An exposed β-strand poses an awkward chemical problem. Its backbone offers hydrogen bonds only to a partner in the right register, while its side chains mix greasy groups with polar and charged ones that are costly to pull out of water. The site here, on a DUF1876 family protein from Intrasporangiaceae, centered on such a strand.

Target sequence: MKAQVGDRIILAGTRVDDPVRDGEVLEVKGSDGNAPYTVKWSDGHIGLVYPGPGAVMRVESGTGETPRAATTKTWRVQISVVEVGDNTRATAMFISDQPGQFSAEGDSHRSPSDDPRSTIGDEVAVARALRHLADTLLAQAESDIEAVTGTDAYVRPL

The starting minibinder, 88 residues long: DEEEEEDDLDGGGPRIRIRIITITISSDGSVRIESSSLTPSSPKAIREAAPFMAANYRNIASDSNEEALEFVERFAREQVAELLRAAQ

Backbone model:
């Protein structure tokens, strides 16, 4: 993969737990758009980057290139939390670039003996909404696999 | 810092807090987190929260296809209706 000045670069390390970094390419020191690059990272540091074996590098053009829908996918999850008195409703909405959008809800109710200023109700409602959303997504994945393979599918929720 | 309007006379109504958190994850490894919150303190402010919620929902689908926009519009309408019912 090649980059040019002004591109945004996202770099993941060689290990699963390595932090992901993003930044702007300030200079291309290699030939023909090849590494190394001078990058201004989002935390303000400037550094030289040689993407090594097993490292994952993404490049996003800032110069009006072909729409990135062909090379980049986006997932959006929106969580809304509405507290009304002792009741909390959380709603989770999942939107991706693929067909199909999903939402799910979770509720909680604060009992009279609970601290009225506690945020525990928000946490419970959000957790329920997210769990329900995950179940909905897994069910859709099972359905999609069945449509492609013609056989029953089960995706383990863990 | 409240609105000047005087519709609180109906007994104070339940406390309402609205929080919207949007997480955008791209296959390029980027993650963006945005949040908005609103605590309307009067029936008029609650009614005015409706366009605020709708705008927040529309923004997350602004560069999405029309199916996603239609889904978000319906979702936003449902959330606003629920809020307005709860505020009575």
């Amino acid at each position: 993969m090649k980059a040019q000045v002004g591109d945004r670069i996202i770099l993941a390390g060689t290990r699963v737990d390595d932090p992901v970094r993003d930044g702007e390419v300030l200079e291309v020191k290699g030939s023909d758009g090849n590494a190394p690059y001078t990058v201004k990272w989002s935390d303000g540091h400037i550094g030289l980057v040689y993407p090594g074996p097993g490292a994952v590098m993404r490049v996003e053009s800032g110069t009006g290139e072909t729409p990135r829908a062909a090379t980049t996918k986006t997932w959006r999850v929106q969580i809304s939390v509405v507290e009304v008195g002792d009741n909390t409703r959380a709603t989770a909405m999942f939107i991706s670039d693929q067909p199909g959008q999903f939402s799910a809800e979770g509720d909680s109710h604060r009992s009279p003996s609970d601290d009225p200023r506690s945020t525990i109700g928000d946490e419970v409602a959000v957790a329920r909404a997210l769990r329900h959303l995950a179940d909905t997504l897994l069910a859709q994945a099972e359905s999609d696999i069945e449509a492609v393979t013609g056989t029953d599918a089960y995706v383990r929720p863990l | 810092d409240e609105e000047e309007e005087e519709d609180d006379l109906d007994g104070g109504g339940p406390r309402i807090r609205i929080r919207i958190i949007t997480i955008t994850i791209s296959s390029d490894g980027s993650v963006r987190i945005e949040s908005s919150s609103l605590t309307p303190s009067s029936p008029k402010a609650i009614r005015e929260a409706a366009p605020f919620m709708a705008a927040n929902y529309r923004n997350i689908a602004s560069d999405s296809n029309e199916e996603a926009l239609e889904f978000v519009e319906r979702f936003a309408r449902e959330q606003v209706a629920e809020l307005l019912r709860a505020a009575q």

All structures and binding outcomes here were predictions, with no measured affinities behind them.

In the starting model, the binder's first strand and its flanking loops paired with the target backbone from K73 to G85. Its second and third helices lay across the neighboring sheet, around target M93. This design was the first lead, and a script made each variant from whichever design led at the time.

## Variant 1

I20→Q and I21→M in the first strand, with G29→V in the second, brought a large predicted loss. Binder I20 had rested against target Q78 and S80, I21 had paired backbones with target I79, and G29 had no lasting contact. The variant could not be placed reliably, so disturbed strand packing and a strained fold were both possible causes.

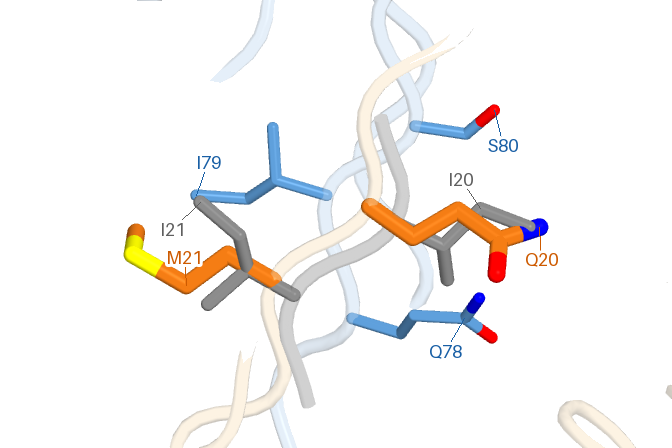
I20→Q and I21→M beside target Q78, I79 and S80, with old side chains gray, new ones orange and target residues blue. Each close-up shows one of several predicted models, with close polar atoms joined by dashes; the description keeps to bonds found in a majority of the models.

## Variant 2

Combining I60→V in the second helix, D63→A in the following loop and A68→L in the third helix was predicted to weaken binding sharply. Binder I60 had nestled among target R76, Q78, M93 and I95, while A68 touched target Q101. Alanine could not keep D63's salt bridge to target R76, but without a dependable model the blame could not be divided.

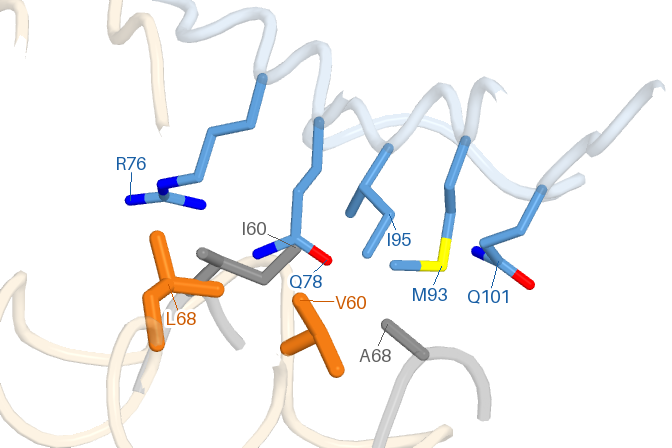
I60→V and A68→L, overlaid on the earlier pose, with target R76, Q78, M93, I95 and Q101.

## Variant 3

The loop change D63→E came with E67→S and A86→P in the third helix, and the predicted loss was large. Binder D63 had paired with target R76, E67 had skimmed a target loop, and A86 had touched target V84. No convincing complex emerged. Proline lacks the backbone NH that a helix uses, so it may have frayed this one's end.

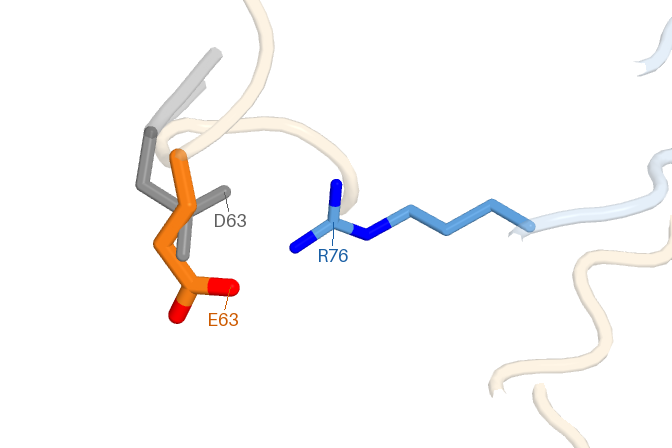
D63→E, overlaid on the earlier pose, beside target R76.

## Variant 4

I16→V and I18→V in the first strand, plus E82→N in the third helix, gave a predicted gain. The smaller valines still met target V84 and V82, respectively, and binder M53 now reached target V82 too. Binder N82 gave up the salt bridge to target R89. A better hydrophobic fit may have outweighed that cost, though no change was tested alone. All three were carried into the current lead.

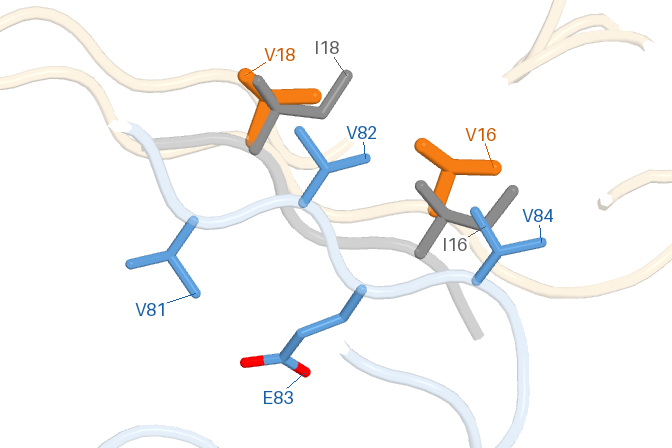
I16→V and I18→V along target V81 to V84, with the old binder overlaid on the new pose.

## Variant 5

Predicted binding fell steeply with N65→H in the loop and E67→K and A86→Y in the third helix. Binder H65 gained a hydrogen bond to the backbone of target D97, K67 lost a faint loop contact, and Y86 still touched target V84. Meanwhile binder I60 left target M93 and F71 left target I95, suggesting that the new bond was poor compensation for lost packing.

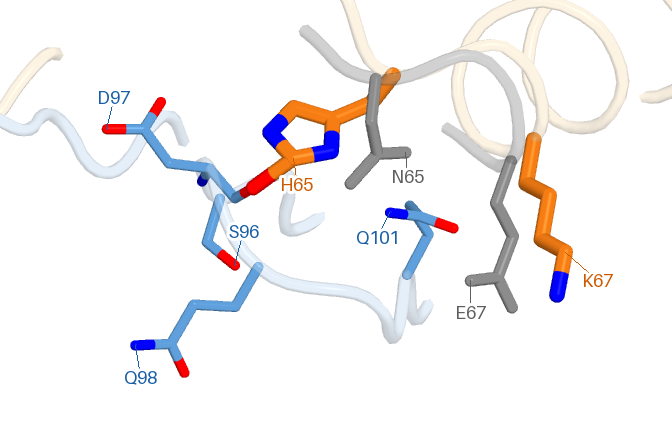
N65→H and E67→K near target S96, D97, Q98 and Q101, with the old binder overlaid on the new pose.

## Variant 6

V16→M and R19→E in the first strand, together with S64→T in the loop, were predicted to strengthen binding. Binder M16 kept the hydrophobic contact with target V84, and E19 kept the backbone pairing with target V81. T64 dropped serine's hydrogen bond to target R76, while binder R17 gained a salt bridge to target D122. That bridge may have helped, but no single change could claim the credit. This variant became the current lead.

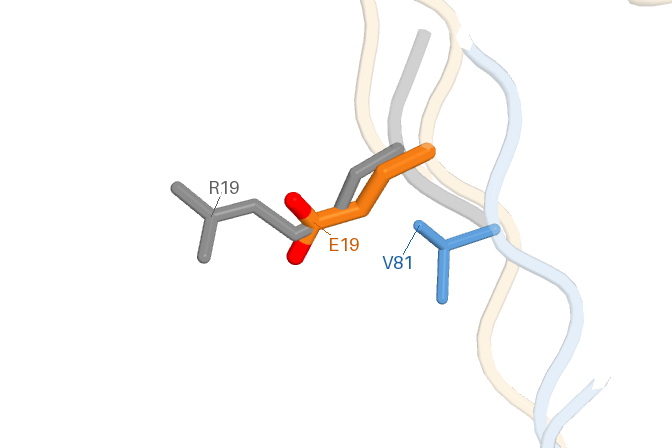
R19→E beside target V81.

## Variant 7

Two loop changes, S27→T and N65→F, joined V72→A in the third helix for a large predicted loss. Binder S27 had hydrogen-bonded to the backbone of target K73, and N65 to that of target S96, Q98 and G100, whereas V72 only grazed the sheet. The variant's placement was uncertain, but phenylalanine's inability to replace asparagine's polar bonds was a plausible cause.

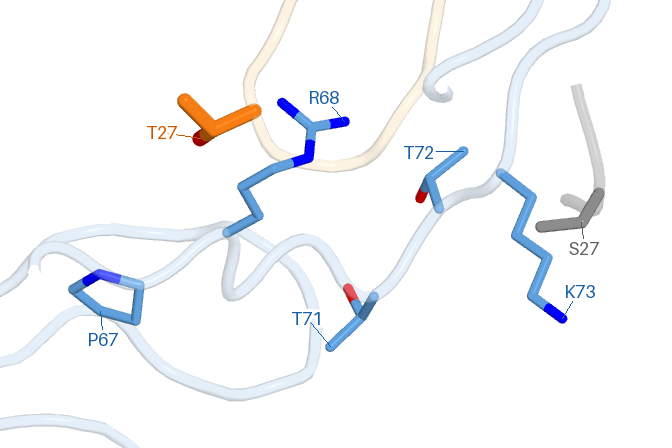
S27→T, overlaid on the earlier pose, near target T71, T72 and K73.

## Variant 8

With R15→S and T64→V in loops and Y57→F in the second helix, binding was predicted to weaken greatly. Binder S15 preserved the backbone pairing with target G85 but lost arginine's salt bridge to target E83. F57 touched target Q78 without the earlier hydrogen bond, and binder I60 slipped off target M93. New contacts, including V64 against target I95, apparently fell short of replacing these.

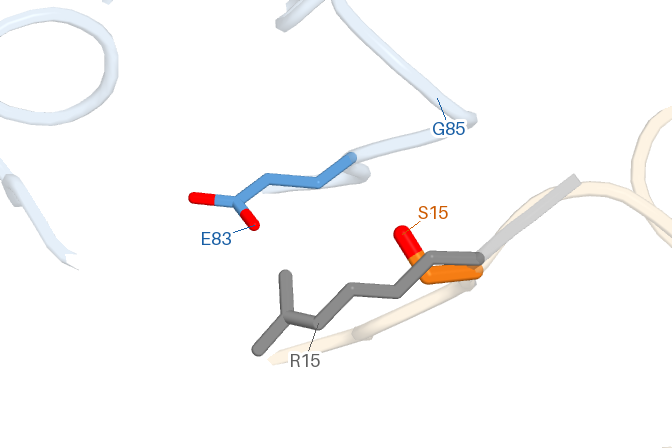
R15→S beside target E83 and G85.

## Variant 9

R17→M in the first strand, S27→K just beyond it and A86→H in the third helix produced a steep predicted loss. Neutral M17 kept its backbone pairing but could not form arginine's salt bridges to target E83 and D122. K27 lost serine's hydrogen bonds to target K73, while H86 stayed against target V84. The binder shifted, perhaps because both ends of its strand had loosened.

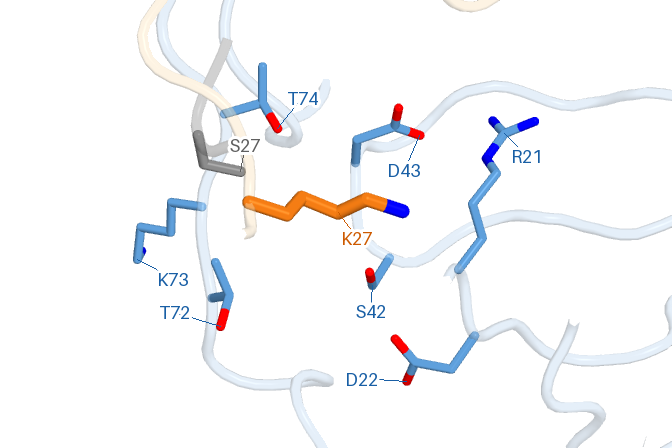
S27→K among target R21, D22, S42, D43 and T72 to T74.

## Variant 10

I23→E and S26→Q in the first strand, with A61→E in a loop, were expected to weaken binding severely. Binder I23 and A61 had made backbone hydrogen bonds to target V77 and R76, respectively, while S26 made little contact. No trustworthy arrangement was found, possibly because glutamate brought charge into close quarters suited to nonpolar groups.

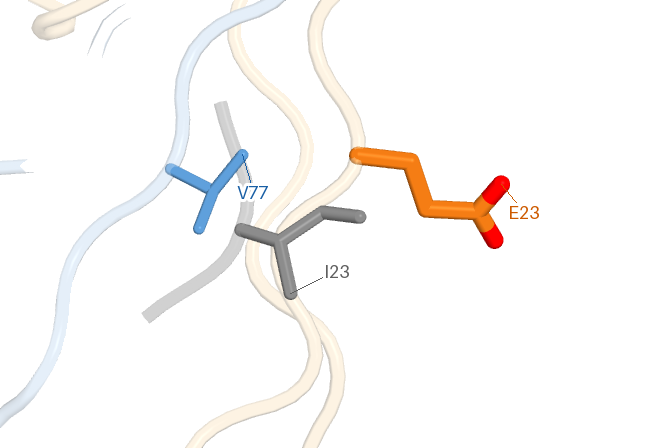
I23→E, overlaid on the earlier pose, beside target V77.

## Variant 11

The loop changes D28→E and S62→N, with I60→V in the second helix, left predicted binding essentially unchanged. Binder E28 hydrogen-bonded to target T72, which aspartate had simply touched, and N62 remained peripheral. The shorter V60 held target R76, Q78 and I95 but no longer reached V77 or M93. Small effects may have canceled, and the current lead stayed.

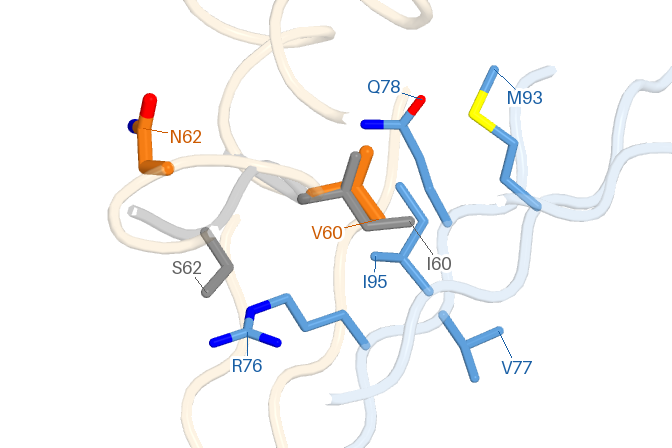
I60→V and S62→N with target R76, V77, Q78, M93 and I95.

## Variant 12

D28→A in a loop and the helix changes I60→M and F75→M led to a large predicted loss. Binder A28 nearly let go of target T72, and M75 kept target M93 but lost T91. M60 reached the same neighbors as isoleucine, yet binder N56 and Y57 lost their backbone hydrogen bonds to target Q78. Flexible methionines may have seated the helices less firmly.

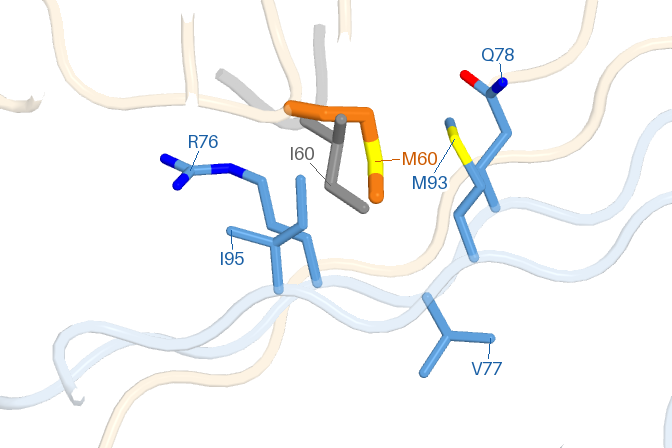
I60→M among target R76, V77, Q78, M93 and I95, with the old binder overlaid on the new pose.

## Variant 13

R17→E and E19→P in the first strand, plus F75→Q in the third helix, were predicted to weaken binding drastically. No reliable complex resulted, and each change had a likely cost. Binder E17 would face the like charges of target E83 and D122. P19 lacked a backbone NH for pairing with target V81, and Q75 put a polar amide where a ring had covered target T91 and M93.

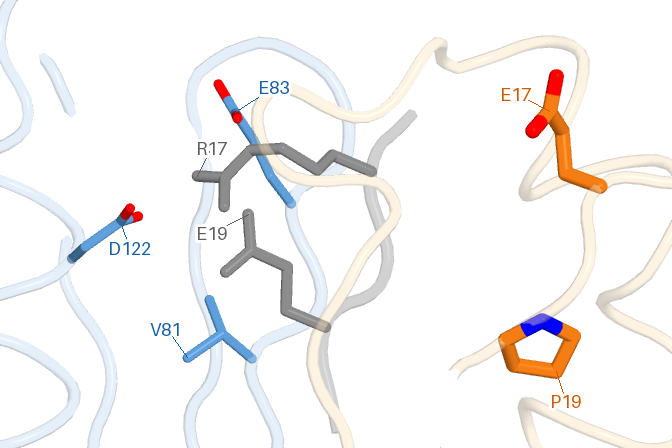
R17→E and E19→P, overlaid on the earlier pose, with target V81, E83 and D122.

## Variant 14

R15→T in a loop, I25→R in the first strand and I60→A in the second helix added up to a heavy predicted loss. Binder T15 forfeited the salt bridge to target E83, although R25 kept isoleucine's contacts with target W75. A60 no longer reached target V77, M93 or I95. Losing both a charge pair and hydrophobic bulk may explain why the binder moved.

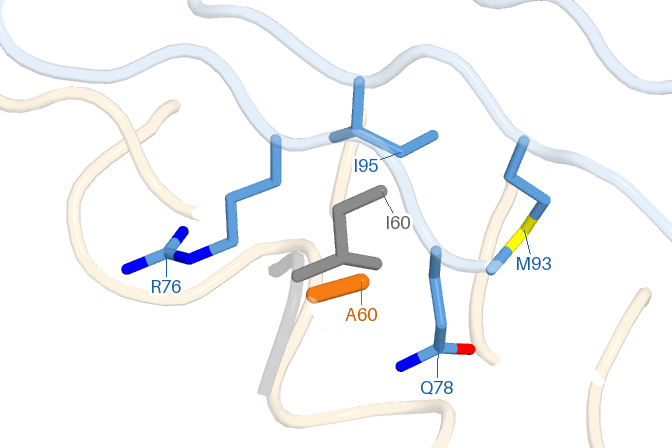
I60→A near target R76, Q78, M93 and I95, with the old binder overlaid on the new pose.

## Variant 15

Three changes in the third helix, A68→L, F71→N and F75→L, greatly weakened predicted binding. The binder's two rings had together covered target T91, M93, Q101 and S103, and neither replacement held a lasting contact. Binder position 68 moved from target I95 to Q101 as the complex rearranged. Broad aromatic surfaces seemed to suit this face of the sheet.

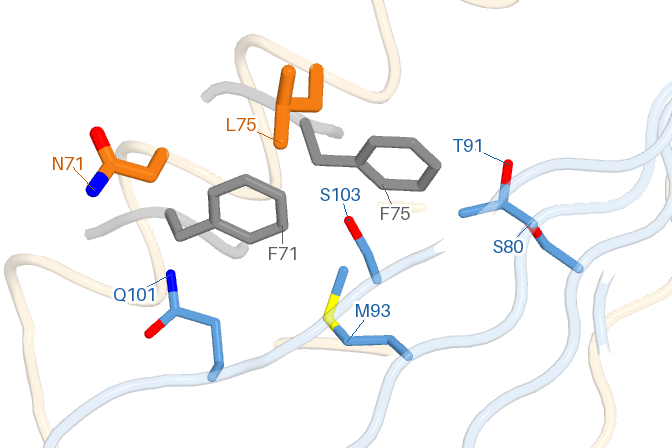
F75→L and F71→N with target S80, T91, M93, Q101 and S103.

## Variant 16

T22→S and T24→E in the first strand, with A86→M in the third helix, gave a predicted loss, though not a drastic one. Binder S22 kept the hydrogen bond to target Q78, M86 stayed on target V84, and E24 added a salt bridge to target R76. These local contacts did not explain the decline, although elsewhere binder N56 and I60 lost their holds on target Q78 and M93, respectively.

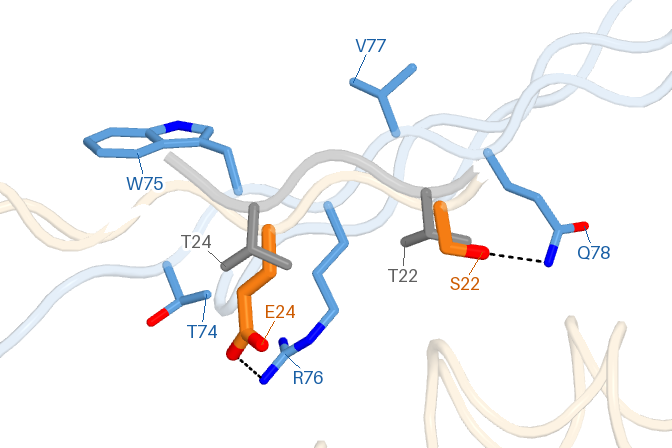
T24→E and T22→S along target T74 to Q78.

## Variant 17

V18→I and I25→M in the first strand, alongside F71→M in the third helix, were predicted to weaken binding substantially. Binder I18 still met target V82, and M71 kept the ring's neighbors, but M25 retained only its backbone pairing with target W75. The binder shifted, perhaps because methionine reproduced neither isoleucine's branched shape nor phenylalanine's flat face.

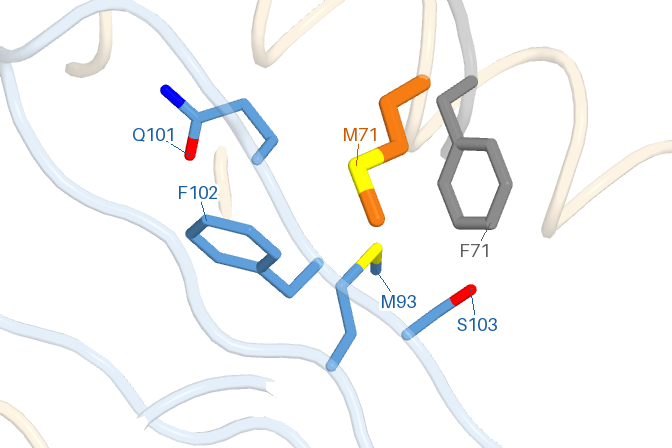
F71→M near target M93 and Q101 to S103, with the old binder overlaid on the new pose.

## What this target wants

The best design was variant 6, a large predicted gain over the start. Its net changes were I16→M, I18→V, R19→E, S64→T and E82→N.

Final sequence: DEEEEEDDLDGGGPRMRVEIITITISSDGSVRIESSSLTPSSPKAIREAAPFMAANYRNIASDTNEEALEFVERFAREQVANLLRAAQ

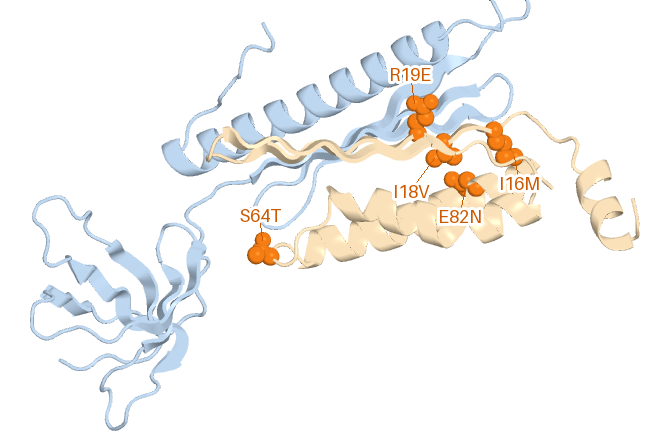
The final complex, with the target pale blue, the binder pale orange and side chains that differ from the start as orange spheres.

The predictions favored an unbroken binder strand, paired through the backbone at the odd positions from 15 to 27. At one end, they favored arginines at 15 and 17 for the target's acidic E83 and D122, with nonpolar residues at 16 and 18 against target V84 and V82. At the other, they favored binder I25 on target W75 and a small polar S27 bonding to the backbone of target K73.

Across the sheet, the preferred binder covered the patch around target M93 and I95 with a branched hydrophobic residue at 60 and aromatic rings at 71 and 75, while its N65 bonded to the backbone of the adjacent target loop. Because changes came in groups, these individual preferences remained inferences. The predictions argued against proline in the pairing strand, giving up the arginines, replacing the rings with smaller or more flexible groups, and adding a polar contact at the expense of existing packing.